The target was the biofilm growth-associated repressor.

Target sequence: MSKAETNLSALSDSTTRTDVSKEMRAHAQEACALLKTLANEDRLMLLCQLVAGTYHVGELEALLGIRQPTLSQQLGILRKEGLVQTERKGKFMYYSIAEGHALRVMQTLWEIFCAKTE

Starting binder sequence: SPYLSLKDFLEINKAEIERILKMPDKEAKKAGKKFKKSFKRLFRQLKRQHPELKNSSAFMFIRFMNHALQKQGANPVTLRGILRNLEKMLAQ

Predicted structure:
Amino acid sequence: MSKAETNLSALSDSTTRTDVSKEMRAHAQEACALLKTLANEDRLMLLCQLVAGTYHVGELEALLGIRQPTLSQQLGILRKEGLVQTERKGKFMYYSIAEGHALRVMQTLWEIFCAKTE
Amino acid sequence: SPYLSLKDFLEINKAEIERILKMPDKEAKKAGKKFKKSFKRLFRQLKRQHPELKNSSAFMFIRFMNHALQKQGANPVTLRGILRNLEKMLAQ
Repeated sequence: MSKAETNLSALSDSTTRTDVSKEMRAHAQEACALLKTLANEDRLMLLCQLVAGTYHVGELEALLGIRQPTLSQQLGILRKEGLVQTERKGKFMYYSIAEGHALRVMQTLWEIFCAKTE
Repeated sequence: SPYLSLKDFLEINKAEIERILKMPDKEAKKAGKKFKKSFKRLFRQLKRQHPELKNSSAFMFIRFMNHALQKQGANPVTLRGILRNLEKMLAQ
């Protein structure tokens, strides 16, 4: 076998293993980003409320007891990370859960920690 | 389909939903009691009629909505939030 053929074979194998590791790391990075976003009591409480309902900031403050400016900061984080969405109706900005995997994760957490027999 | 049954229910109750969303808190509390009972009846009926769909996304969503209504729907703020969510479903 020529030196060039041996080098190409070794490069191909190394490249394939590197590609698999890059995919695994990318998936882990995505999962970690979501988990970091969820790792806050105020953000979890906001998400639990927003799964079933659409609320403006004043309503969320009244329901959850999270005061300003913390409430707006946490909603901003959730919006930036794509877990909640907003819609303006009249003079109010309404928040709701965004489409995506966050609903699935919140359901699992609810089943684990808030489980009750139906 | 449980989603179609929910849309039919919401269409029938559309005027009541819109009315509750505009009520003062005291009136919303009272009207909300009746709405909670009607939604619970819908959920129970869907469970009976579609036992094979109990793990579907549509049925799971209706379960979450019913749970929220029954647990927190006496609070007019929570009731209005849930009703706004249901209105968005009608628009889709």

Every structure here was predicted, and each outcome reflects a computed assessment of the interface, not a measured affinity.

Round 1 tried Q72I+I82Y, and computed binding went down sharply. The binder's Gln72, on helix 3, had donated or accepted a hydrogen bond with the target's Gln49, while Ile82, on helix 4, had only grazed the target's Ala52, Gly53 and Tyr55. The variant could not be placed reliably. An isoleucine side chain cannot hydrogen-bond, and tyrosine may have been too large for its spot, so either edit could have been responsible.

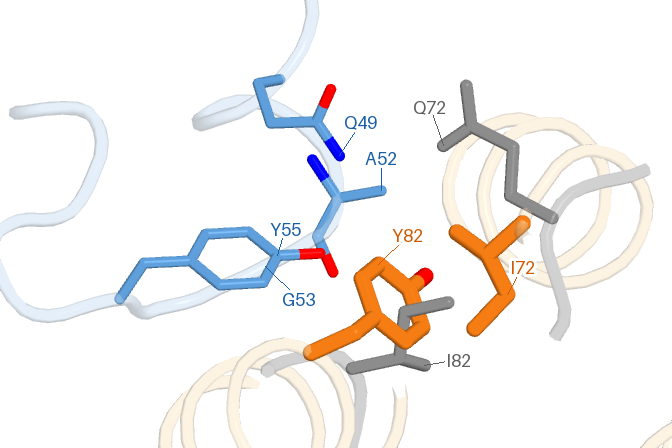
Q72I+I82Y laid onto the baseline pose near target Gln49, Ala52, Gly53 and Tyr55, with old side chains gray, new ones orange and target residues blue. Only one of the repeated predictions is pictured each time, with dashes for its possible hydrogen bonds; the text counts only contacts that most of the models share.

With N75F+T78W in round 2, the design was less likely to bind, by the model. The binder's loop residue Asn75 had brushed the target's Leu63, whereas phenylalanine found no lasting partner. On helix 4, Trp78 kept threonine's backbone hydrogen bond to the target's Tyr55 and also lay against its Gln49 and Leu63. The binder's Met60 and Phe61 gained packing too, so the contacts did not readily explain the decline.

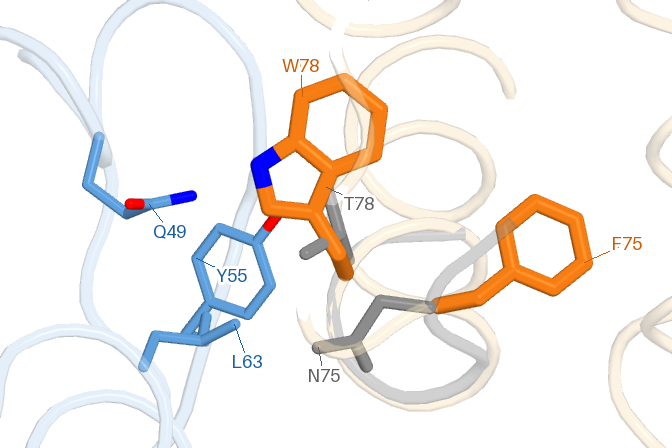
N75F+T78W with target Gln49, Tyr55 and Leu63.

Round 3, M60N+G81L, left the design far less likely to bind, by the model. Met60, on binder helix 3, had rested against the target's Gln107, and Gly81, on helix 4, had shared a main-chain hydrogen bond with the target's Thr54. No dependable pose emerged. Glycine lets backbones approach closely, so leucine may have obstructed that arrangement, although shortening methionine to a polar asparagine could also have cost packing.

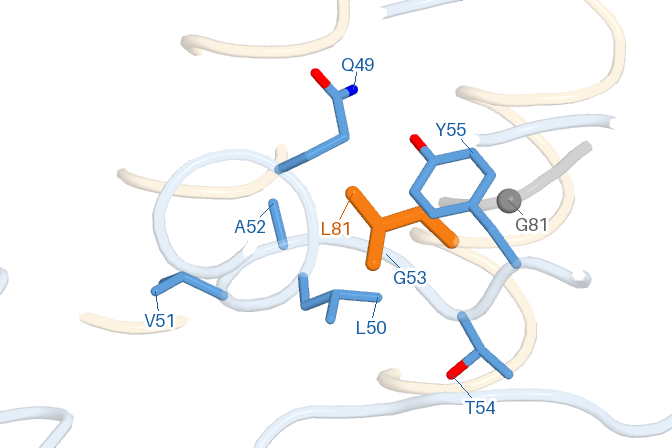
G81L laid onto the baseline pose beside target residues Gln49 through Tyr55.

Computed binding also fell steeply in round 4, with F64Y+Q72A. The binder's Phe64, on helix 3, had leaned on the target's Gln107 and Trp110. Tyrosine added a hydroxyl, which is costly to bury without a partner, and alanine removed the amide that had bonded to the target's Gln49. With the variant's placement uncertain, both explanations remained conjecture.

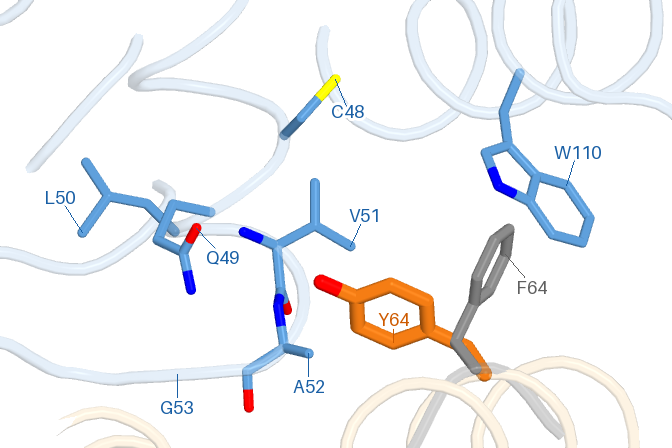
F64Y on the baseline pose, with target Cys48 through Gly53 and Trp110.

In round 5, T78F+G81F sent computed binding far down. Both positions lay on the face of binder helix 4 that had formed backbone hydrogen bonds with the target's Thr54 and Tyr55. The model found no convincing arrangement for the variant, plausibly because aromatic rings a helical turn apart held the helix away from that target loop.

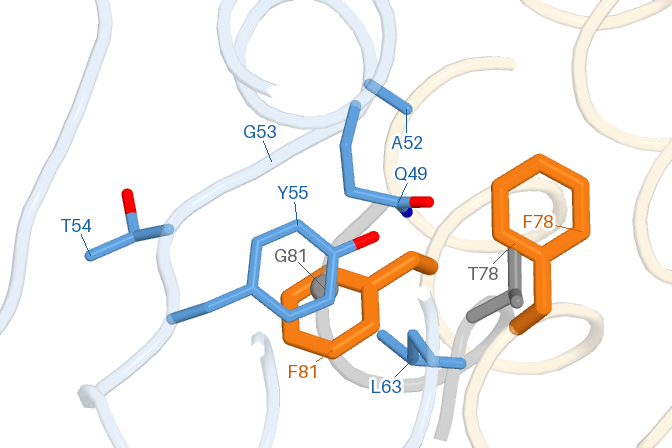
T78F+G81F with target Gln49, Ala52 through Tyr55, and Leu63.

Round 6 brought E16A+M89Y, and computed binding went up. Neither position 16, on binder helix 1, nor position 89, on helix 4, touched the target consistently before or after, so the contacts offered no explanation. An effect on the binder's own fold was conceivable, since alanine favors helices. Both edits were carried forward into the new baseline.

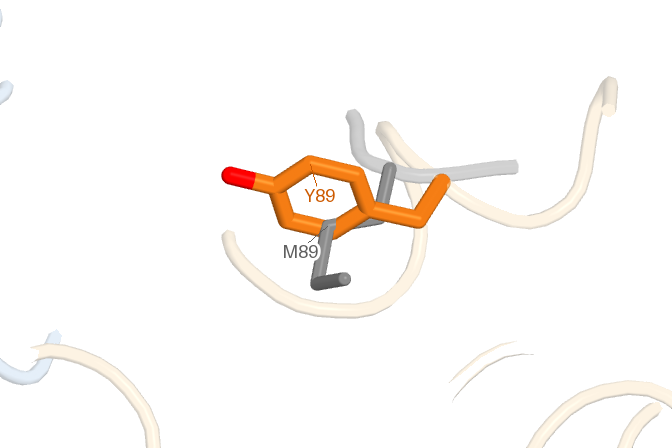
M89Y, with no target residue near enough to be drawn.

By the model, the K54H+G81W variant of round 7 was much less likely to bind. Lys54 sat in a binder loop with no regular target partner, whereas the binder's Gly81 had met the backbone of the target's Thr54. The complex became uncertain. Tryptophan's bulk at such a close approach was the likelier cause, though the edits were not tested apart.

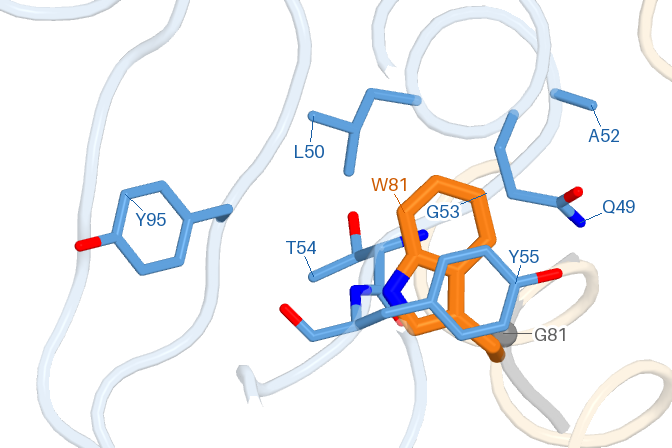
G81W laid onto the baseline pose near target Gln49, Leu50, Ala52 through Tyr55, and Tyr95.

Round 8 paired N55Y+G81L, and computed binding stayed about level. The binder shifted, and its Leu81 lay against the target's Glu59 and Leu63 instead of bonding to Thr54. The binder's Val77 lost its hold on Glu59 and Leu63, and its Arg84 lost a hydrogen bond to the target's Thr54 backbone. Meanwhile, the binder's new loop residue Tyr55 reached the target's Gln107, as did its Arg63. Leucine at 81 could thus be tolerated in a different pose, perhaps because new contacts offset the losses. Neither edit was kept.

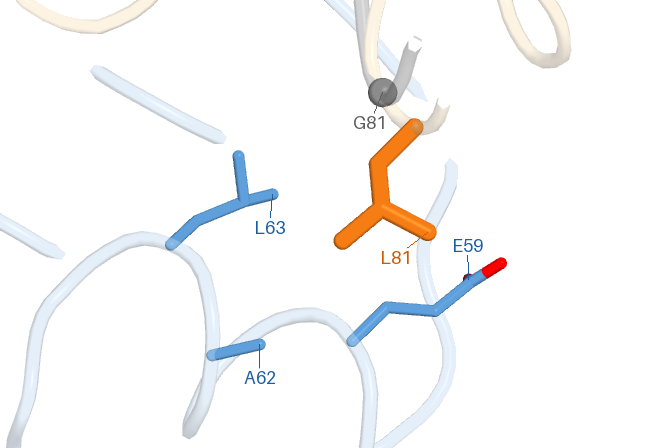
G81L with target Glu59, Ala62 and Leu63, the old binder laid onto the new pose.

After H67S+G81V in round 9, computed binding dropped a long way. His67, on binder helix 3, had lain against the target's Trp110, and serine was probably too short to do the same. Valine, which branches right beside the backbone, may also have crowded the target's Thr54. There was no trustworthy pose to distinguish these possibilities.

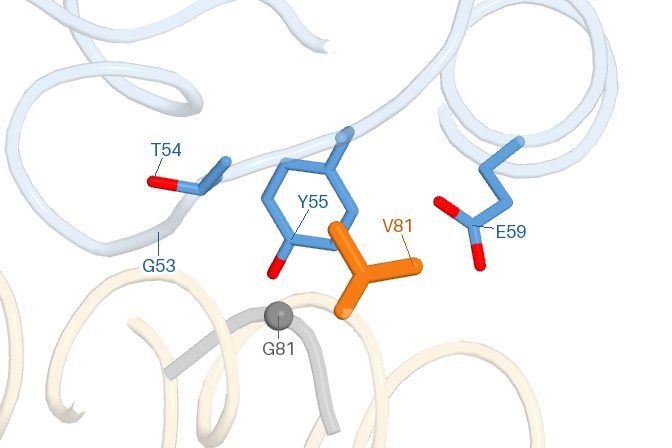
G81V on the baseline pose, with target Gly53, Thr54, Tyr55 and Glu59.

M60H+G81W, in round 10, made binding far less likely, by the model. Histidine replaced the binder's flexible methionine beside the target's Gln107 with a more polar ring, and tryptophan again occupied the close approach to the target's Thr54. The binder had no well-defined position. The resemblance to round 7 pointed toward tryptophan without clearing histidine.

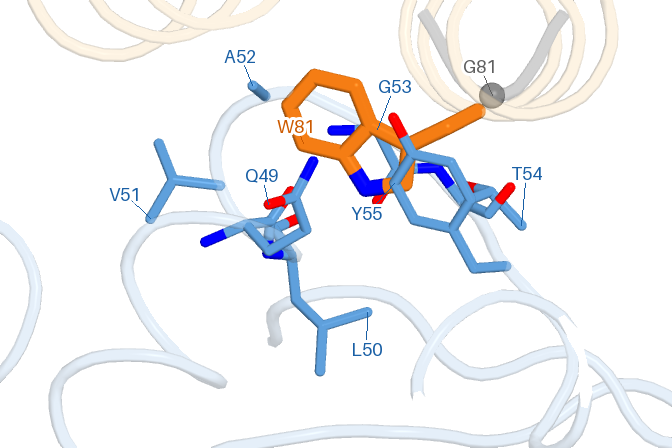
G81W laid onto the baseline pose beside target Gln49 through Tyr55.

Round 11 tested K47L+G81Y, and computed binding went down heavily. Lys47, on binder helix 2, had made no persistent target contact in this baseline. Suspicion therefore fell on the tyrosine, whose ring seemed hard to fit where glycine had met the target's Thr54 backbone, although the model gave no reliable complex to confirm it.

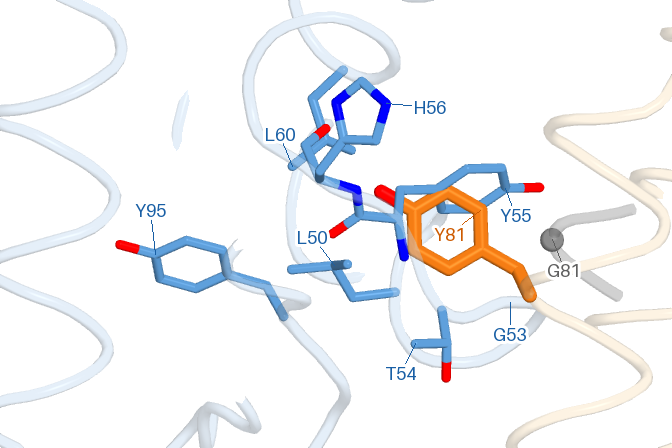
G81Y on the baseline pose, with target Leu50, Gly53 through His56, Leu60 and Tyr95.

For N55L+R84Y in round 12, the model judged binding much less likely. The binder's Asn55 had no stable partner, but Arg84, on helix 4, had hydrogen-bonded to the target's Thr54 backbone, lain along its Thr54 and Tyr94, and formed a salt bridge with its Glu59. Tyrosine offers neither arginine's charge nor its flexible reach, which may explain why no clear pose was found.

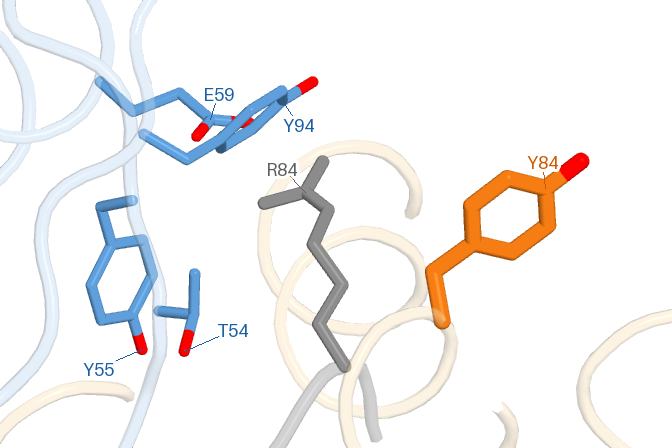
R84Y laid onto the baseline pose near target Thr54, Tyr55, Glu59 and Tyr94.

Round 13 introduced R63P+K88F, and the design was more likely to bind, by the model. Arg63, on binder helix 3, had covered the target's Trp110 and formed salt bridges with its Glu111 and Glu118, while proline merely skimmed Trp110. On helix 4, Phe88 gave up lysine's hydrogen bond to the target's Ser96 and gained no lasting contact. Those losses did not explain the rise, but changes elsewhere might have: the binder's Met60 reached the target's Arg104, its Phe64 met the target's Met106, and its Arg80 paired with the target's Glu59. Both edits entered the baseline.

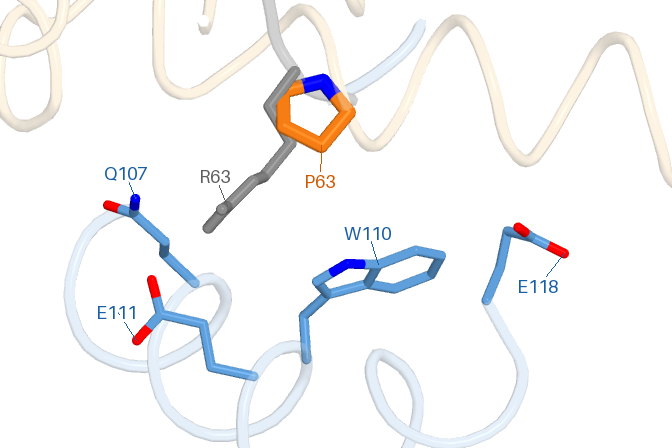
R63P with target Gln107, Trp110, Glu111 and Glu118.

With S57M+N85T in round 14, computed binding went far down. Asn85, on binder helix 4, had hydrogen-bonded to the target backbone at Val51, Ala52 and Thr54 and nestled against Gly53. Threonine bonded to the target's Gln49 and Tyr55 instead. On helix 3, Ser57 had lightly touched the target's Leu103, whereas methionine lay on its Trp110, and the binder's Met60 and Phe61 lost contacts. Threonine probably could not reproduce the amide's fit to the target backbone, though methionine may also have disturbed the interface.

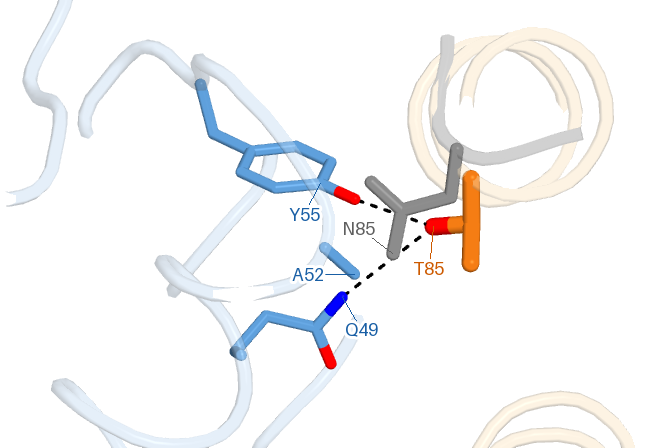
N85T with target Gln49, Ala52 and Tyr55, the old binder laid onto the new pose.

In round 15, H67M+Q72N lowered computed binding. The binder's Met67 kept histidine's contact with the target's Trp110 and extended to its Cys48 and Cys114, while Asn72 still hydrogen-bonded to the target's Gln49. The binder's Met60, however, came off the target's Gln107. The shorter amide or the new packing may have nudged helix 3, but the local contacts alone did not account for the result.

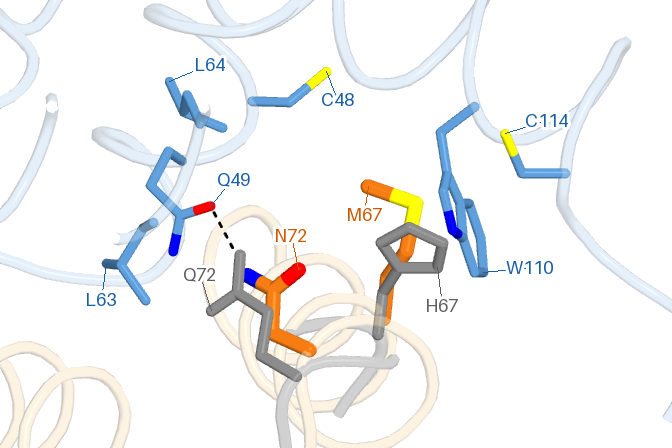
H67M+Q72N with target Cys48, Gln49, Leu63, Leu64, Trp110 and Cys114.

The T78L+R80A variant of round 16 was far less likely to bind, by the model. On binder helix 4, Leu78 lost the backbone hydrogen bond to the target's Tyr55 and only brushed that residue and Gln49. Ala80 could not keep arginine's salt bridge to the target's Glu59. The binder's Asn85 also lost bonds to the target backbone at Ala52 and Thr54, suggesting that the helix had loosened beyond the edited sites.

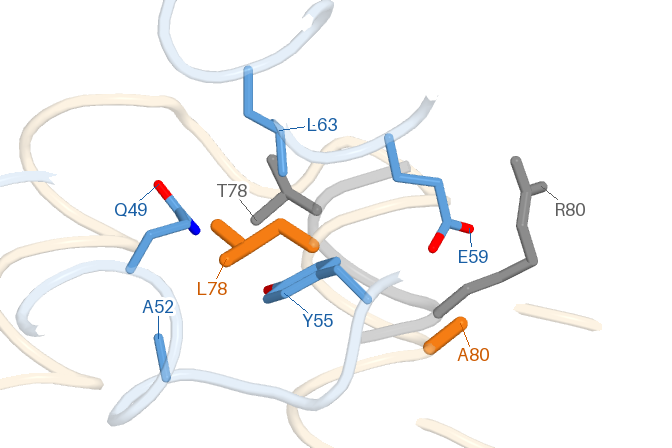
T78L+R80A with target Gln49, Ala52, Tyr55, Glu59 and Leu63.

Round 17 applied P63R+M65A, and computed binding rose. Restoring the binder's Arg63 recovered its packing against the target's Trp110 and its salt bridges to Glu111 and Glu118. Nearby on helix 3, Ala65 touched the target's Ala52 as methionine had. The binder's Phe43 and Lys47 now engaged the target's Glu118, and its Asn55 bonded to the target's Gln107, although its Met60 and Phe61 lost some packing. Arginine's charge suited this acidic patch, and the smaller alanine may have let the helix settle differently, but neither could take sole credit. This became the baseline, with Phe88 retained.

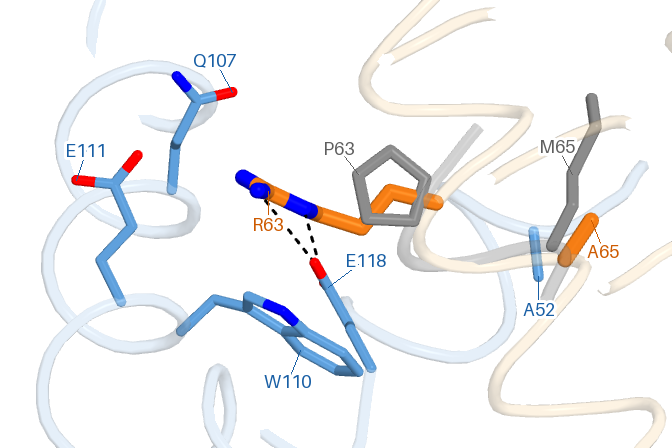
P63R+M65A with target Ala52, Gln107, Trp110, Glu111 and Glu118.

F43Y+K47H left computed binding essentially unchanged in round 18. On binder helix 2, Tyr43 stayed against the target's Glu118 and added a hydrogen bond to it, while His47 lost lysine's salt bridge to the same residue. The binder's Arg63 and His67 also shed some packing. The gain may have balanced the losses, or this edge of the interface may have mattered little. The baseline stood.

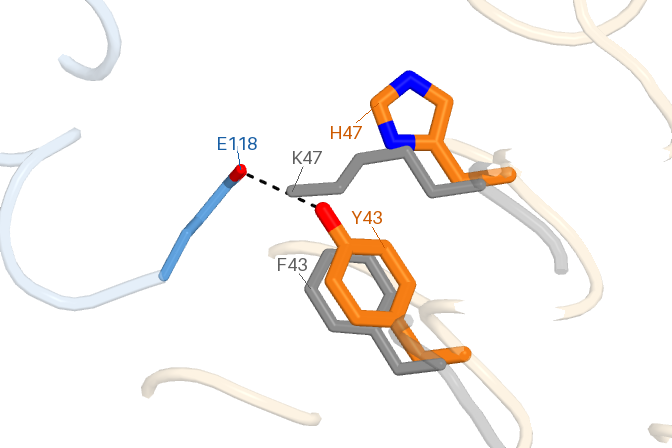
F43Y+K47H with target Glu118.

Round 19 tried A65Q+Q72H, which the model made less likely to bind. The binder's Gln65 still touched the target's Ala52, and His72 kept the hydrogen bond to the target's Gln49 while reaching its Leu63. The binder's Phe61 and Phe64 gained packing, but its Phe43 left the target's Glu118, and its Lys54 and Asn55 lost hydrogen bonds to the target's Gln107. The bulkier pair may have tilted the binder into a poorer trade of contacts, and neither edit was kept.

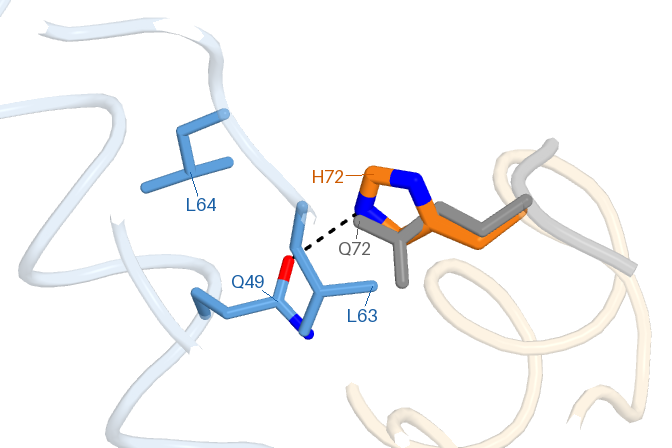
Q72H with target Gln49, Leu63 and Leu64.

The best design overall came from round 17. It differed from the start by E16A+M65A+K88F+M89Y, had a confidently predicted interface and was far more likely to bind, by the model.

Final binder sequence: SPYLSLKDFLEINKAAIERILKMPDKEAKKAGKKFKKSFKRLFRQLKRQHPELKNSSAFMFIRFANHALQKQGANPVTLRGILRNLEFYLAQ

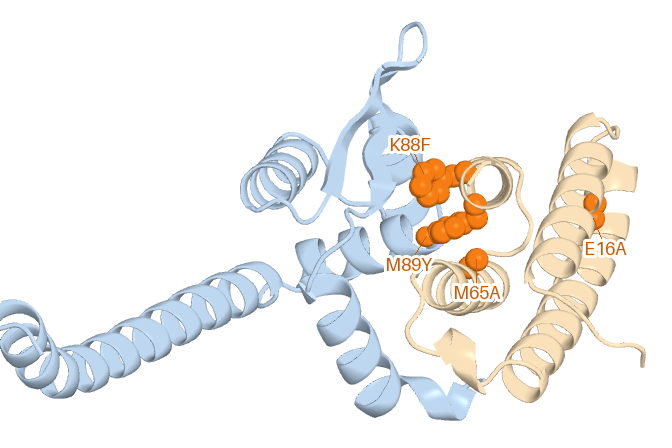
The whole final complex, with the target pale blue, the binder pale orange and side chains that differ from the start as orange spheres.

Taken together, the predictions favored a binder whose helix 4 lay close against the target's Gly53 to Tyr55 loop. That meant glycine at 81 for the backbone approach, a compact threonine at 78, an asparagine amide at 85 to bond with the target backbone, and arginines at 80 and 84 facing the target's Glu59. Along helix 3, they favored Met60, Phe61, Phe64 and His67 covering the target surface around Ala52, Gln107 and Trp110, with Gln72 bonding to the target's Gln49. The best design also had a small residue at 65 and a positive one at 63, facing the target's Glu111 and Glu118, though round 13 showed that this charge was not indispensable.

Because edits came in pairs, the warnings about single positions remained inferences. The predictions disfavored side chains at binder position 81, especially aromatic ones, and leucine broke even only once, in a shifted pose. Every variant that replaced the binder's Met60, Phe64, His67, Gln72, Thr78, Arg80, Arg84 or Asn85 lost computed binding. Extra packing alone was no guarantee of a gain, and the model generally preferred designs that preserved the close polar fit to the target's loop.